Target, a YwqK family toxin-antitoxin system antitoxin from Planctomycetota (possibly a single domain of it): MDAKWLDRDRIDTEIRTVDFSTLIYDHDFGIYCCHGEPFTGVSCGRHADGKLQSIVHHAEGQITGVSVAWYPNGQIKHYSEMHSDTLHGLHMEWANDGTKSTEQRYRRGELLTA

Starting binder, a 126-residue nanobody: QVQLQESGGGLVQAGGSLRLSCAASGGKVIIFAAAWFRQAPGKAREFAAGIRWFDDDTDYEDSVKGRFTISRDNAKNTMYLQMNSLKPEDTAVYYCAATQRFLLGVVLNEEDFSYWGKGTQVTVSS

Modelled complex:
């Protein structure tokens, strides 16, 4: 995992996002759209204080790339590498106090064992 | 495959509380979204409450909002529905549902869920 994802404020400064409430999910095709087109870009959610709650990378309406969430206190909550709406790569989770609780790798949604 | 098992249903008087549990087993995979659906006698099954694991975003059917709280325990791979201020109209079979598909936003459609429990009966007497 790139260490930059631990720094929520840096990510908020460096990555252009749209609020994910502006995306429309097309249930027939299973894709996220913006202005009637499959969305490619980064969407975000925010806590009540306006700080990033999450970011999600999209390609052609599917969740593909890095997805990250942070607790309200700024501690990273989880990090997931996604391809076509499915875990593919590294998946990590932390408790609110910064204790790492999970580190796993997936291939096409299946957990890889060591 | 993921298997879901509900528990905690039963008979309760109006105004009372119940806590439903939904335990997941049979797979070492992450559940990204989970929900409770309910089916009252003679009615279609309807969404009651949902939770997205990714950011803990929750959604509730209007008639249960403020009375029901959905939650998860990641360590136990278990979802909960705390039901307070129960009314006779809450009488139904409650089903837990889950998906391993990463969903952004609130999940309201039965088609988004791949795994279903067998249901647990909740009966609220007046």
């Amino acid at each position: 995992m790139d260490a930059k994802w631990l720094d929520r404020d840096r990510i908020d400064t460096e990555i252009r996002t749209v609020d994910f409430s502006t995306l429309i999910y097309d249930h027939d095709f299973g894709i996220y759209c913006c202005h009637g087109e499959p969305f490619t870009g980064v969407s975000c959610g925010r806590h009540a204080d306006g700080k990033l709650q999450s970011i999600v990378h999209h390609a052609e309406g599917q969740i593909t790339g890095v997805s990250v969430a942070w607790y309200p206190n700024g501690q990273i909550k989880h990090y997931s590498e996604m391809h076509s709406d499915t875990l593919h790569g590294l998946h990590m989770e932390w408790a609110n106090d910064g204790t790492k609780s999970t580190e796993q790798r997936y291939r096409r949604g299946e957990l890889l064992t060591a | 495959q993921v298997q879901l098992q509900e528990s905690g249903g039963g008979l309760v008087q109006a105004g009372g509380s119940l806590r439903l549990s939904c335990a997941a087993s049979g797979g070492k995979v992450i559940i990204f979204a989970a929900a409770w659906f309910r089916q009252a006698p003679g009615k279609a099954r309807e969404f009651a409450a949902g939770i997205r694991w990714f950011d803990d975003d929750t959604d509730y059917e209007d008639s249960v909002k403020g009375r029901f709280t959905i939650s998860r325990d990641n360590a136990k791979n278990t979802m909960y529905l705390q039901m307070n201020s129960l009314k006779p109209e809450d009488t139904a079979v409650y089903y837990c549902a889950a998906t391993q598909r990463f969903l952004l936003g609130v999940v309201l459609n039965e088609e988004d869920f791949s795994y279903w429990g067998k249901g647990t009966q909740v009966t609220v007497s007046s």

The site is built largely from target strands, which carry Tyr25, Tyr32, Lys77, His78, Met82, His91 and Glu93. Loops add His27, Asp28, Ile63, Asp85, Leu87, Tyr106 and Gly109 to Leu111, and a helix supplies Phe20. Numbering runs sequentially along each chain, with no antibody scheme, and every mutation is in the binder. All structures and binding effects described here come from prediction, not measurement. The starting design, which begins as the best design so far, has no reliable position on the target.

The first mutant changes lysine 28 to threonine in CDR1, where no contacts can yet be assigned. The mutation is predicted to be neutral and is not kept. Thr28 lies against target Glu110 and Leu111, but this brings no clear advantage.

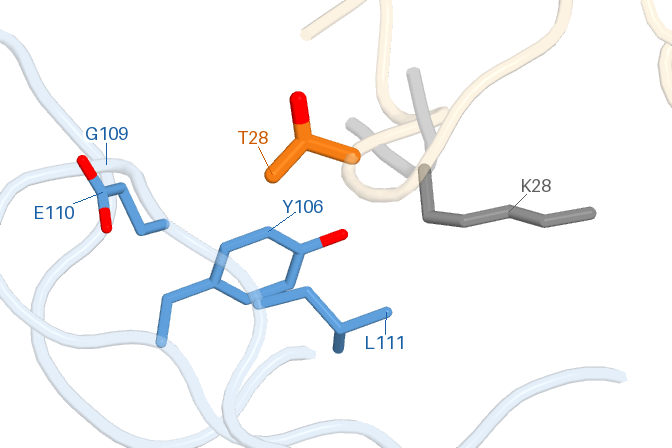
Lysine 28 to threonine near target Glu110 and Leu111, with the old side chain gray, the new one orange and target residues blue. These views use one predicted model apiece and draw its polar contacts as dashes; some don't hold up in repeat predictions, and the text doesn't count them.

The next mutant combines phenylalanine 32 to threonine in CDR1 with phenylalanine 102 to tyrosine and leucine 104 to aspartate in CDR3, again without known contacts. It scores below the starting design and its placement stays uncertain. Each mutation makes a hydrophobic position more polar, which may remove useful packing surface, but their effects cannot be separated.

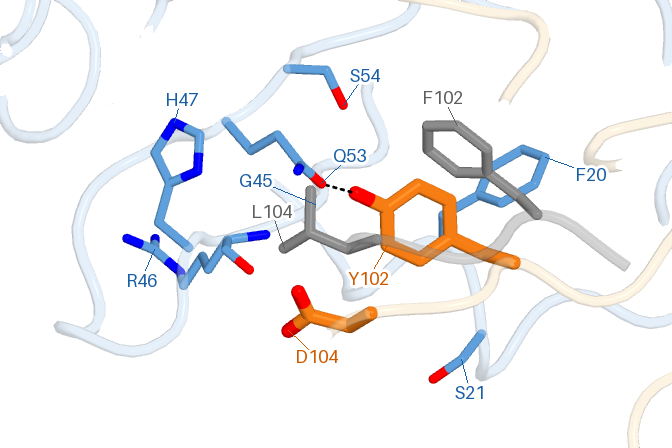
Phenylalanine 102 to tyrosine and leucine 104 to aspartate, with the old binder laid onto the new pose near target Phe20, Arg46 and His47.

Position 32, still without defined partners, is then tried alone as phenylalanine 32 to tryptophan. The modelled interface is essentially unchanged. The larger ring does not settle the binder on the target, and phenylalanine stays.

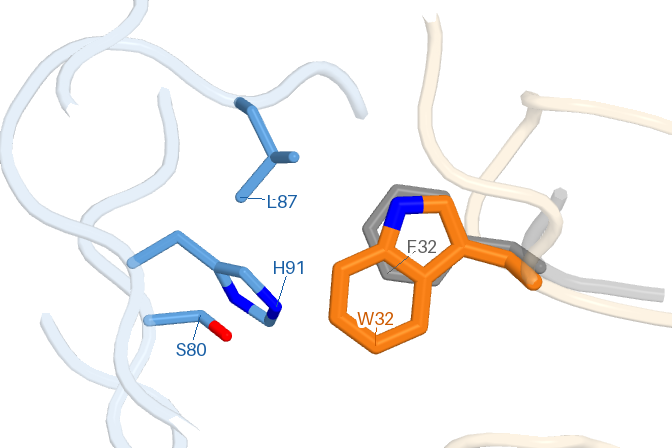
Phenylalanine 32 to tryptophan, with target Ser80, Leu87 and His91.

In CDR3, asparagine 109 to arginine replaces another residue whose contacts are unknown. The modelled interface improves, making this the best design so far. The binder now has a credible pose, with Arg109 resting on target His27. Arginine's length and flat guanidinium group may let it reach and cover a ring that asparagine cannot.

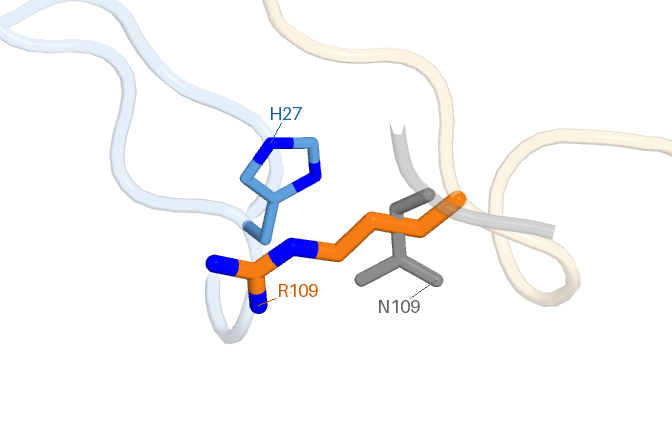
Asparagine 109 to arginine, with target His27.

Lysine 28 to arginine, isoleucine 30 to leucine and phenylalanine 54 to asparagine come together. Lys28 makes a main-chain hydrogen bond with target Leu111, and Ile30 sits against target Leu87, His91 and Tyr106. Phe54, in CDR2, covers target Ser54 and Ser67 to Ala69, with a backbone hydrogen bond to His78. The mutant is expected to be a weaker binder, and its pose becomes uncertain. Losing the aromatic ring is the most drastic change chemically, though any of the three could contribute.

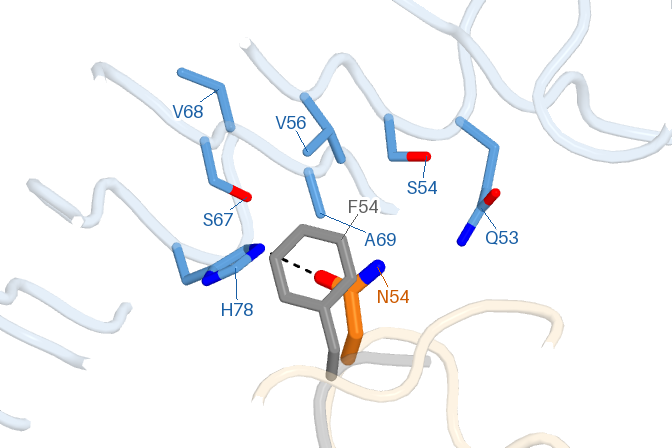
Phenylalanine 54 to asparagine, with target Ser54, Ser67, Ala69 and His78.

Glycine 105 to alanine adds a methyl group at a CDR3 position that has no consistent partner. This mutant scores about level with the best design so far and is set aside. Ala105 reaches target Phe20 and binder Phe54 picks up target Val56, but these additions seem too small to matter.

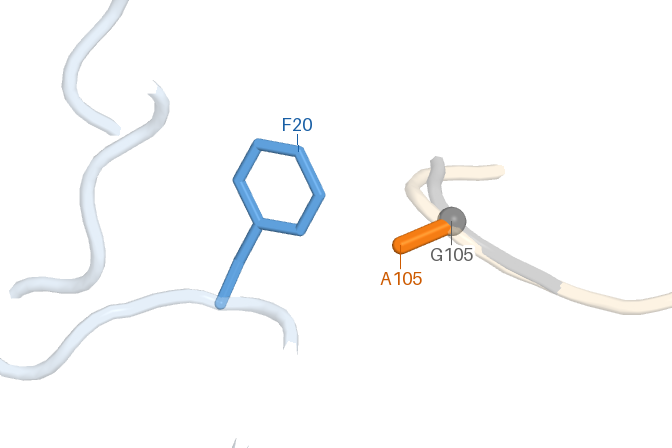
Glycine 105 to alanine, with target Phe20.

Arginine 101 to tryptophan alters a CDR3 residue that only grazes target Tyr25, Gly30 and Asp85. The modelled interface deteriorates sharply, and the binder can no longer be placed reliably. Such light contacts hardly explain so large a loss. Perhaps the positive charge near Asp85 matters, or the rigid indole does not fit.

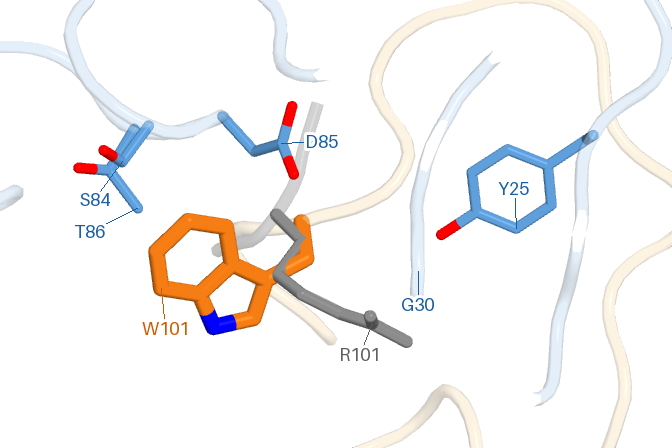
Arginine 101 to tryptophan, with the mutant laid onto the earlier pose beside target Tyr25, Gly30 and Asp85.

Back in CDR1, valine 29 to serine replaces a side chain that leans on target Glu110. The mutation is predicted to be beneficial and is carried forward. Ser29 hydrogen-bonds to the backbone of target Gly109, while binder Phe54 gains contact with target Val56. A small hydroxyl plausibly suits this polar stretch of loop better than valine's methyl groups do.

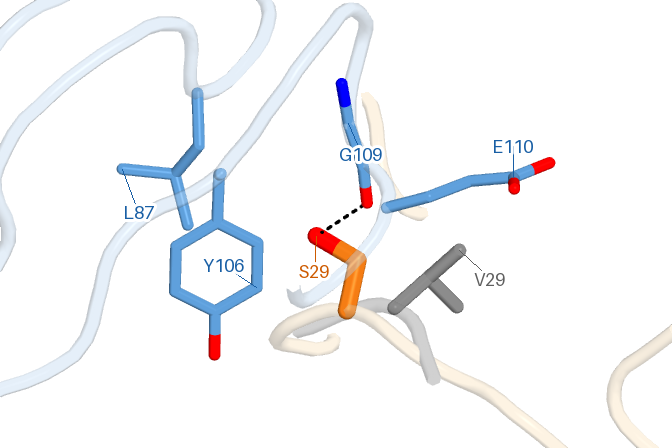
Valine 29 to serine, with target Gly109 and Glu110.

Leucine 103 to isoleucine moves the branch point of a CDR3 side chain that brushes target Tyr25 and Tyr32. The mutant scores above the best design so far and takes its place. Ile103 only skims Tyr32, so contacts do not account for the gain. Branching closer to the backbone may help hold the loop in a useful shape.

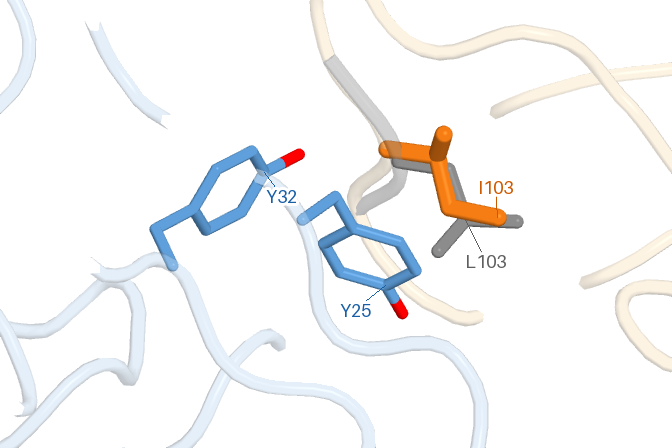
Leucine 103 to isoleucine, with target Tyr25 and Tyr32.

Isoleucine 30 to lysine puts a charge where the binder meets target Leu87 and His91. This is expected to be a much weaker binder. Lys30 still touches Leu87 and forms a salt bridge with target Glu93, to which binder Trp53 also hydrogen-bonds, but binder Val106 loses target Tyr25 and Tyr32. The new polar bonds probably fail to repay the cost of stripping water from the charges and loosening CDR3.

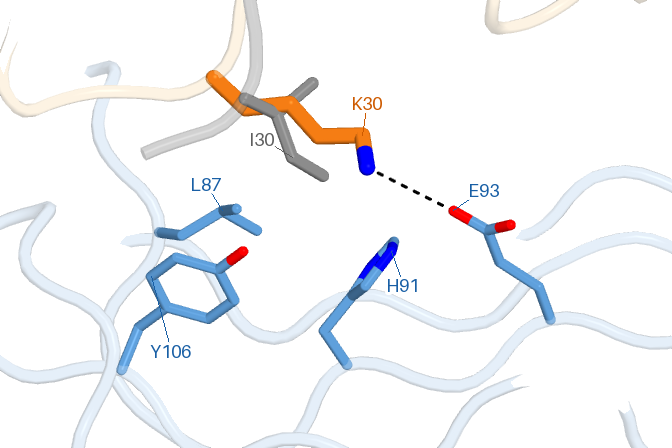
Isoleucine 30 to lysine, with target Leu87, His91, Glu93 and Tyr106.

Phenylalanine 54 to leucine trims the side chain now spread across target Ser54, Val56, Ser67 to Ala69 and His78. The mutation is predicted to be strongly deleterious. The binder shifts, taking Leu54 to target His91. Binder Phe102 loses its packing against target Asp85, and binder Val106 leaves target Tyr25 and Tyr32. With these neighbouring residues, the ring appears to hold the pose in place.

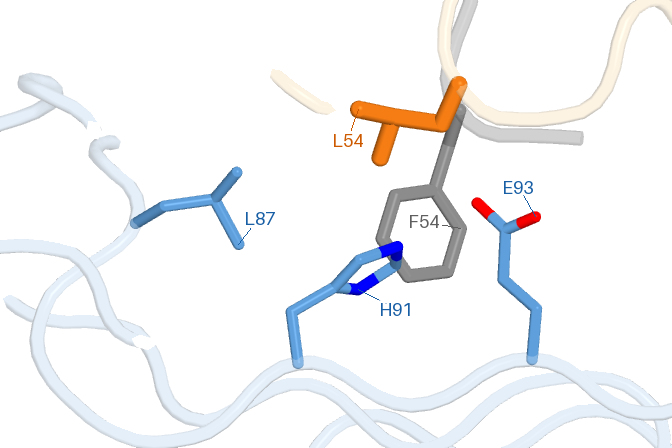
Phenylalanine 54 to leucine, with the old binder laid onto the new pose near target Leu87, His91 and Glu93.

Another mutant joins phenylalanine 102 to tyrosine, arginine 109 to isoleucine and aspartate 112 to glutamate, all in CDR3. Phe102 nestles against target Ile63, Met82 and Asp85, with a main-chain hydrogen bond to the last. Arg109 rests on target His27, and Asp112 hydrogen-bonds to it. The mutant scores far below the best design so far. Tyr102 keeps the main-chain bond and reaches target Ser67, Ile109 stays on His27, and Glu112 switches to target Tyr25. Binder Val106 again loses both target tyrosines, and binder Phe54 loses Ser67. The loop seems sensitive to small changes in fit, but no single mutation can be blamed.

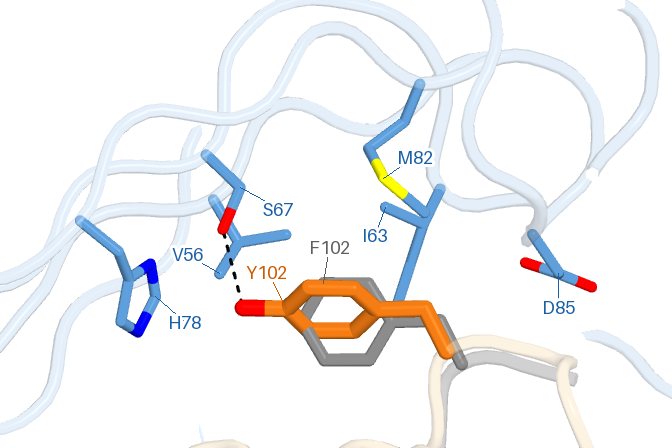
Phenylalanine 102 to tyrosine, with target Ile63, Ser67, Met82 and Asp85.

Next come phenylalanine 32 to leucine, tryptophan 53 to arginine and phenylalanine 54 to leucine. Phe32 touches target Met82 and Leu87, Trp53 lies over target His78, His91 and Glu93, and Phe54 has its broad contact around target Ser67. The modelled interface improves, and all three mutations enter the best design so far.

Leu32 keeps Leu87, Arg53 forms a salt bridge with Glu93, and Leu54 settles on His78. CDR1 adjusts too: Ser29 gives up its bond to target Gly109, while Ile30 leaves His91, gains target Tyr106 and bonds to Gly109 through its main chain. Binder Lys28 gains packing on target Leu111. Leucine 54 is strongly unfavorable alone, so its effect evidently depends on its neighbours. Removing several bulky rings together may let the loops reseat around the salt bridge, though the credit belongs to the combination.

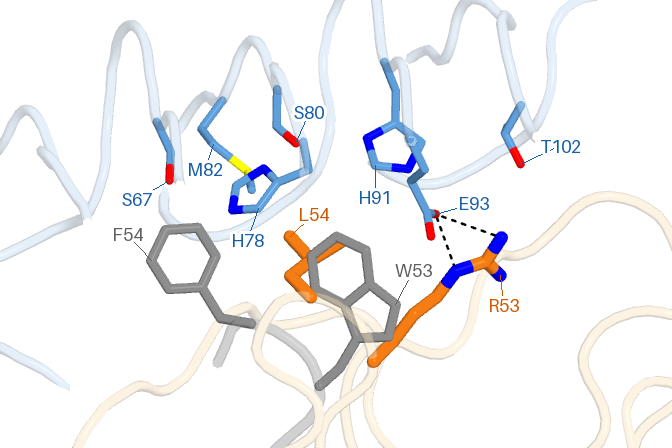
Tryptophan 53 to arginine and phenylalanine 54 to leucine, with target His78, His91 and Glu93.

Isoleucine 30 to lysine is tried in this new setting, where Ile30 contacts target Leu87, Tyr106 and Gly109. The mutant is expected to bind far more weakly. Lys30 again pairs with target Glu93 and also touches His91, while binder Phe102 and Leu104 gain target Val56. However, binder Lys28, Ile103 and Val106 lose their packing on target Leu111, Tyr25 and His27, respectively. The Ile30 main-chain bond also goes, suggesting that lysine reaches the glutamate at the expense of the wider fit.

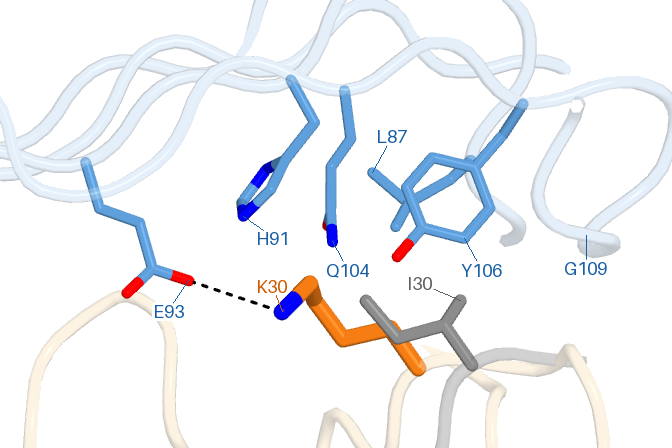
Isoleucine 30 to lysine, with target Leu87, Glu93, Tyr106 and Gly109.

Aspartate 55 to tyrosine enlarges a CDR2 residue that makes only glancing contact with target Lys77. The change is predicted to be neutral, so aspartate remains. Tyr55 lies against target Ser54, Ala69 and His78, hydrogen-bonding to Ser54 and, through a backbone bond, to Lys77. These gains may be offset by losing a negative charge near the lysine.

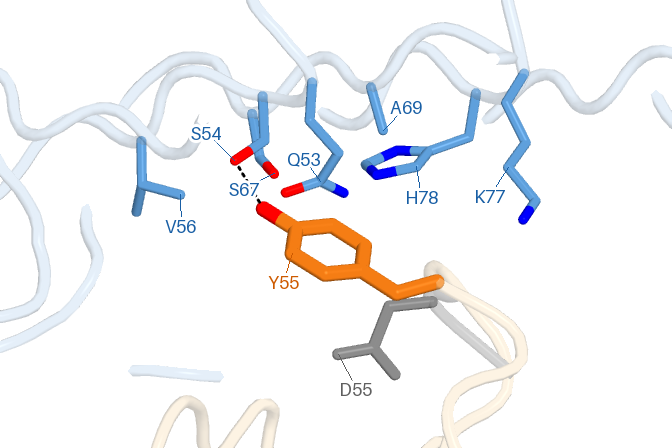
Aspartate 55 to tyrosine, with target Ser54, Ala69, Lys77 and His78.

Valine 107 to glycine removes a CDR3 side chain at the very fringe of target His27. The mutant scores much the same as the best design so far and is not adopted. Gly107 is just as marginal a contact, which suggests the valine contributes little.

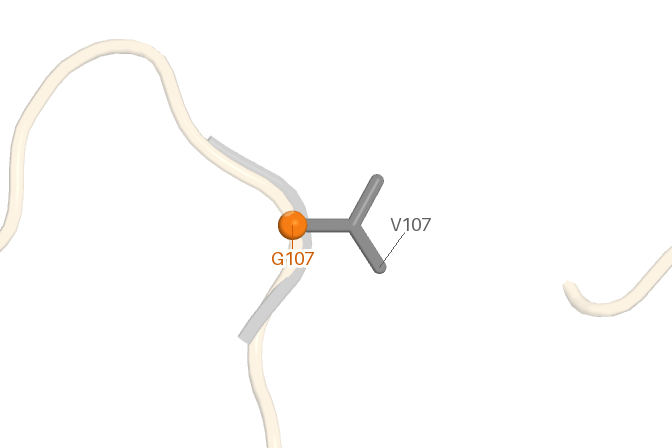
Valine 107 to glycine, with no target residue close enough to be drawn.

Isoleucine 30 to lysine is then combined with aspartate 57 to asparagine and valine 107 to glycine. Ile30 has its contacts with target Leu87, Tyr106 and Gly109, Asp57 in CDR2 has no regular partner, and Val107 brushes target His27. The modelled interface deteriorates. Asn57 and Gly107 make no lasting contact, while Lys30 again bridges to target Glu93. Binder Lys28 loses its packing on target Leu111, and binder Ile103 and Val106 lose target Tyr25. Lysine 30 is the likely cause, given its behaviour alone.

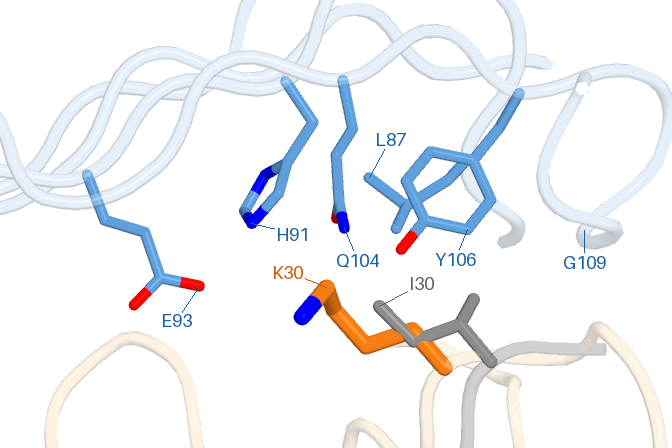
Isoleucine 30 to lysine, shown from the combined mutant, with target Leu87, His91, Glu93 and Tyr106.

The best design overall carries Ser29, Leu32, Arg53, Leu54, Ile103 and Arg109. It scores far above the start and has a confidently predicted interface.

Its sequence is: QVQLQESGGGLVQAGGSLRLSCAASGGKSIILAAAWFRQAPGKAREFAAGIRRLDDDTDYEDSVKGRFTISRDNAKNTMYLQMNSLKPEDTAVYYCAATQRFILGVVLREEDFSYWGKGTQVTVSS

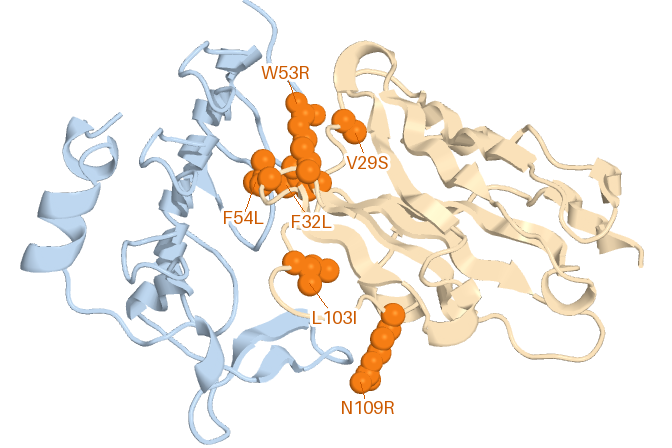
The final complex, with the target pale blue, the binder pale orange and side chains that differ from the start as orange spheres.

For this target, the predictions favor hydrophobic packing flanked by well-placed charges. In CDR1, they favor isoleucine at 30 against target Leu87 and Tyr106, with Leu32 alongside and a small polar residue at 29. Main-chain bonds from binder Lys28 and Ile30 secure target Leu111 and Gly109. In CDR2, Arg53 pairs with target Glu93, Leu54 covers target His78, and Asp56 pairs with target Lys77.

In CDR3, they favor arginine at 101, which in the final model forms a salt bridge with target Asp85 and hydrogen-bonds to Tyr25 and the Gly30 backbone. Hydrophobic side chains fill the middle of the loop: Phe102 on target Ile63 and Met82, Ile103 and Val106 on target Tyr25, and Leu104 on target Phe20. Binder Arg109 and Asp112 engage target His27. Binder Glu111 sits near the like charge of target Asp28, a possible weakness left untested.

The predictions argue against lysine at 30, tryptophan at 101, and leucine at 54 without the accompanying changes at 32 and 53. Tyrosine at 102 appears only in unfavorable combinations, so it remains suspect. The substitutions tried alone at 28, 55, 105 and 107 make little difference. Throughout, a new contact is best judged by what happens to the rest of the interface when it forms.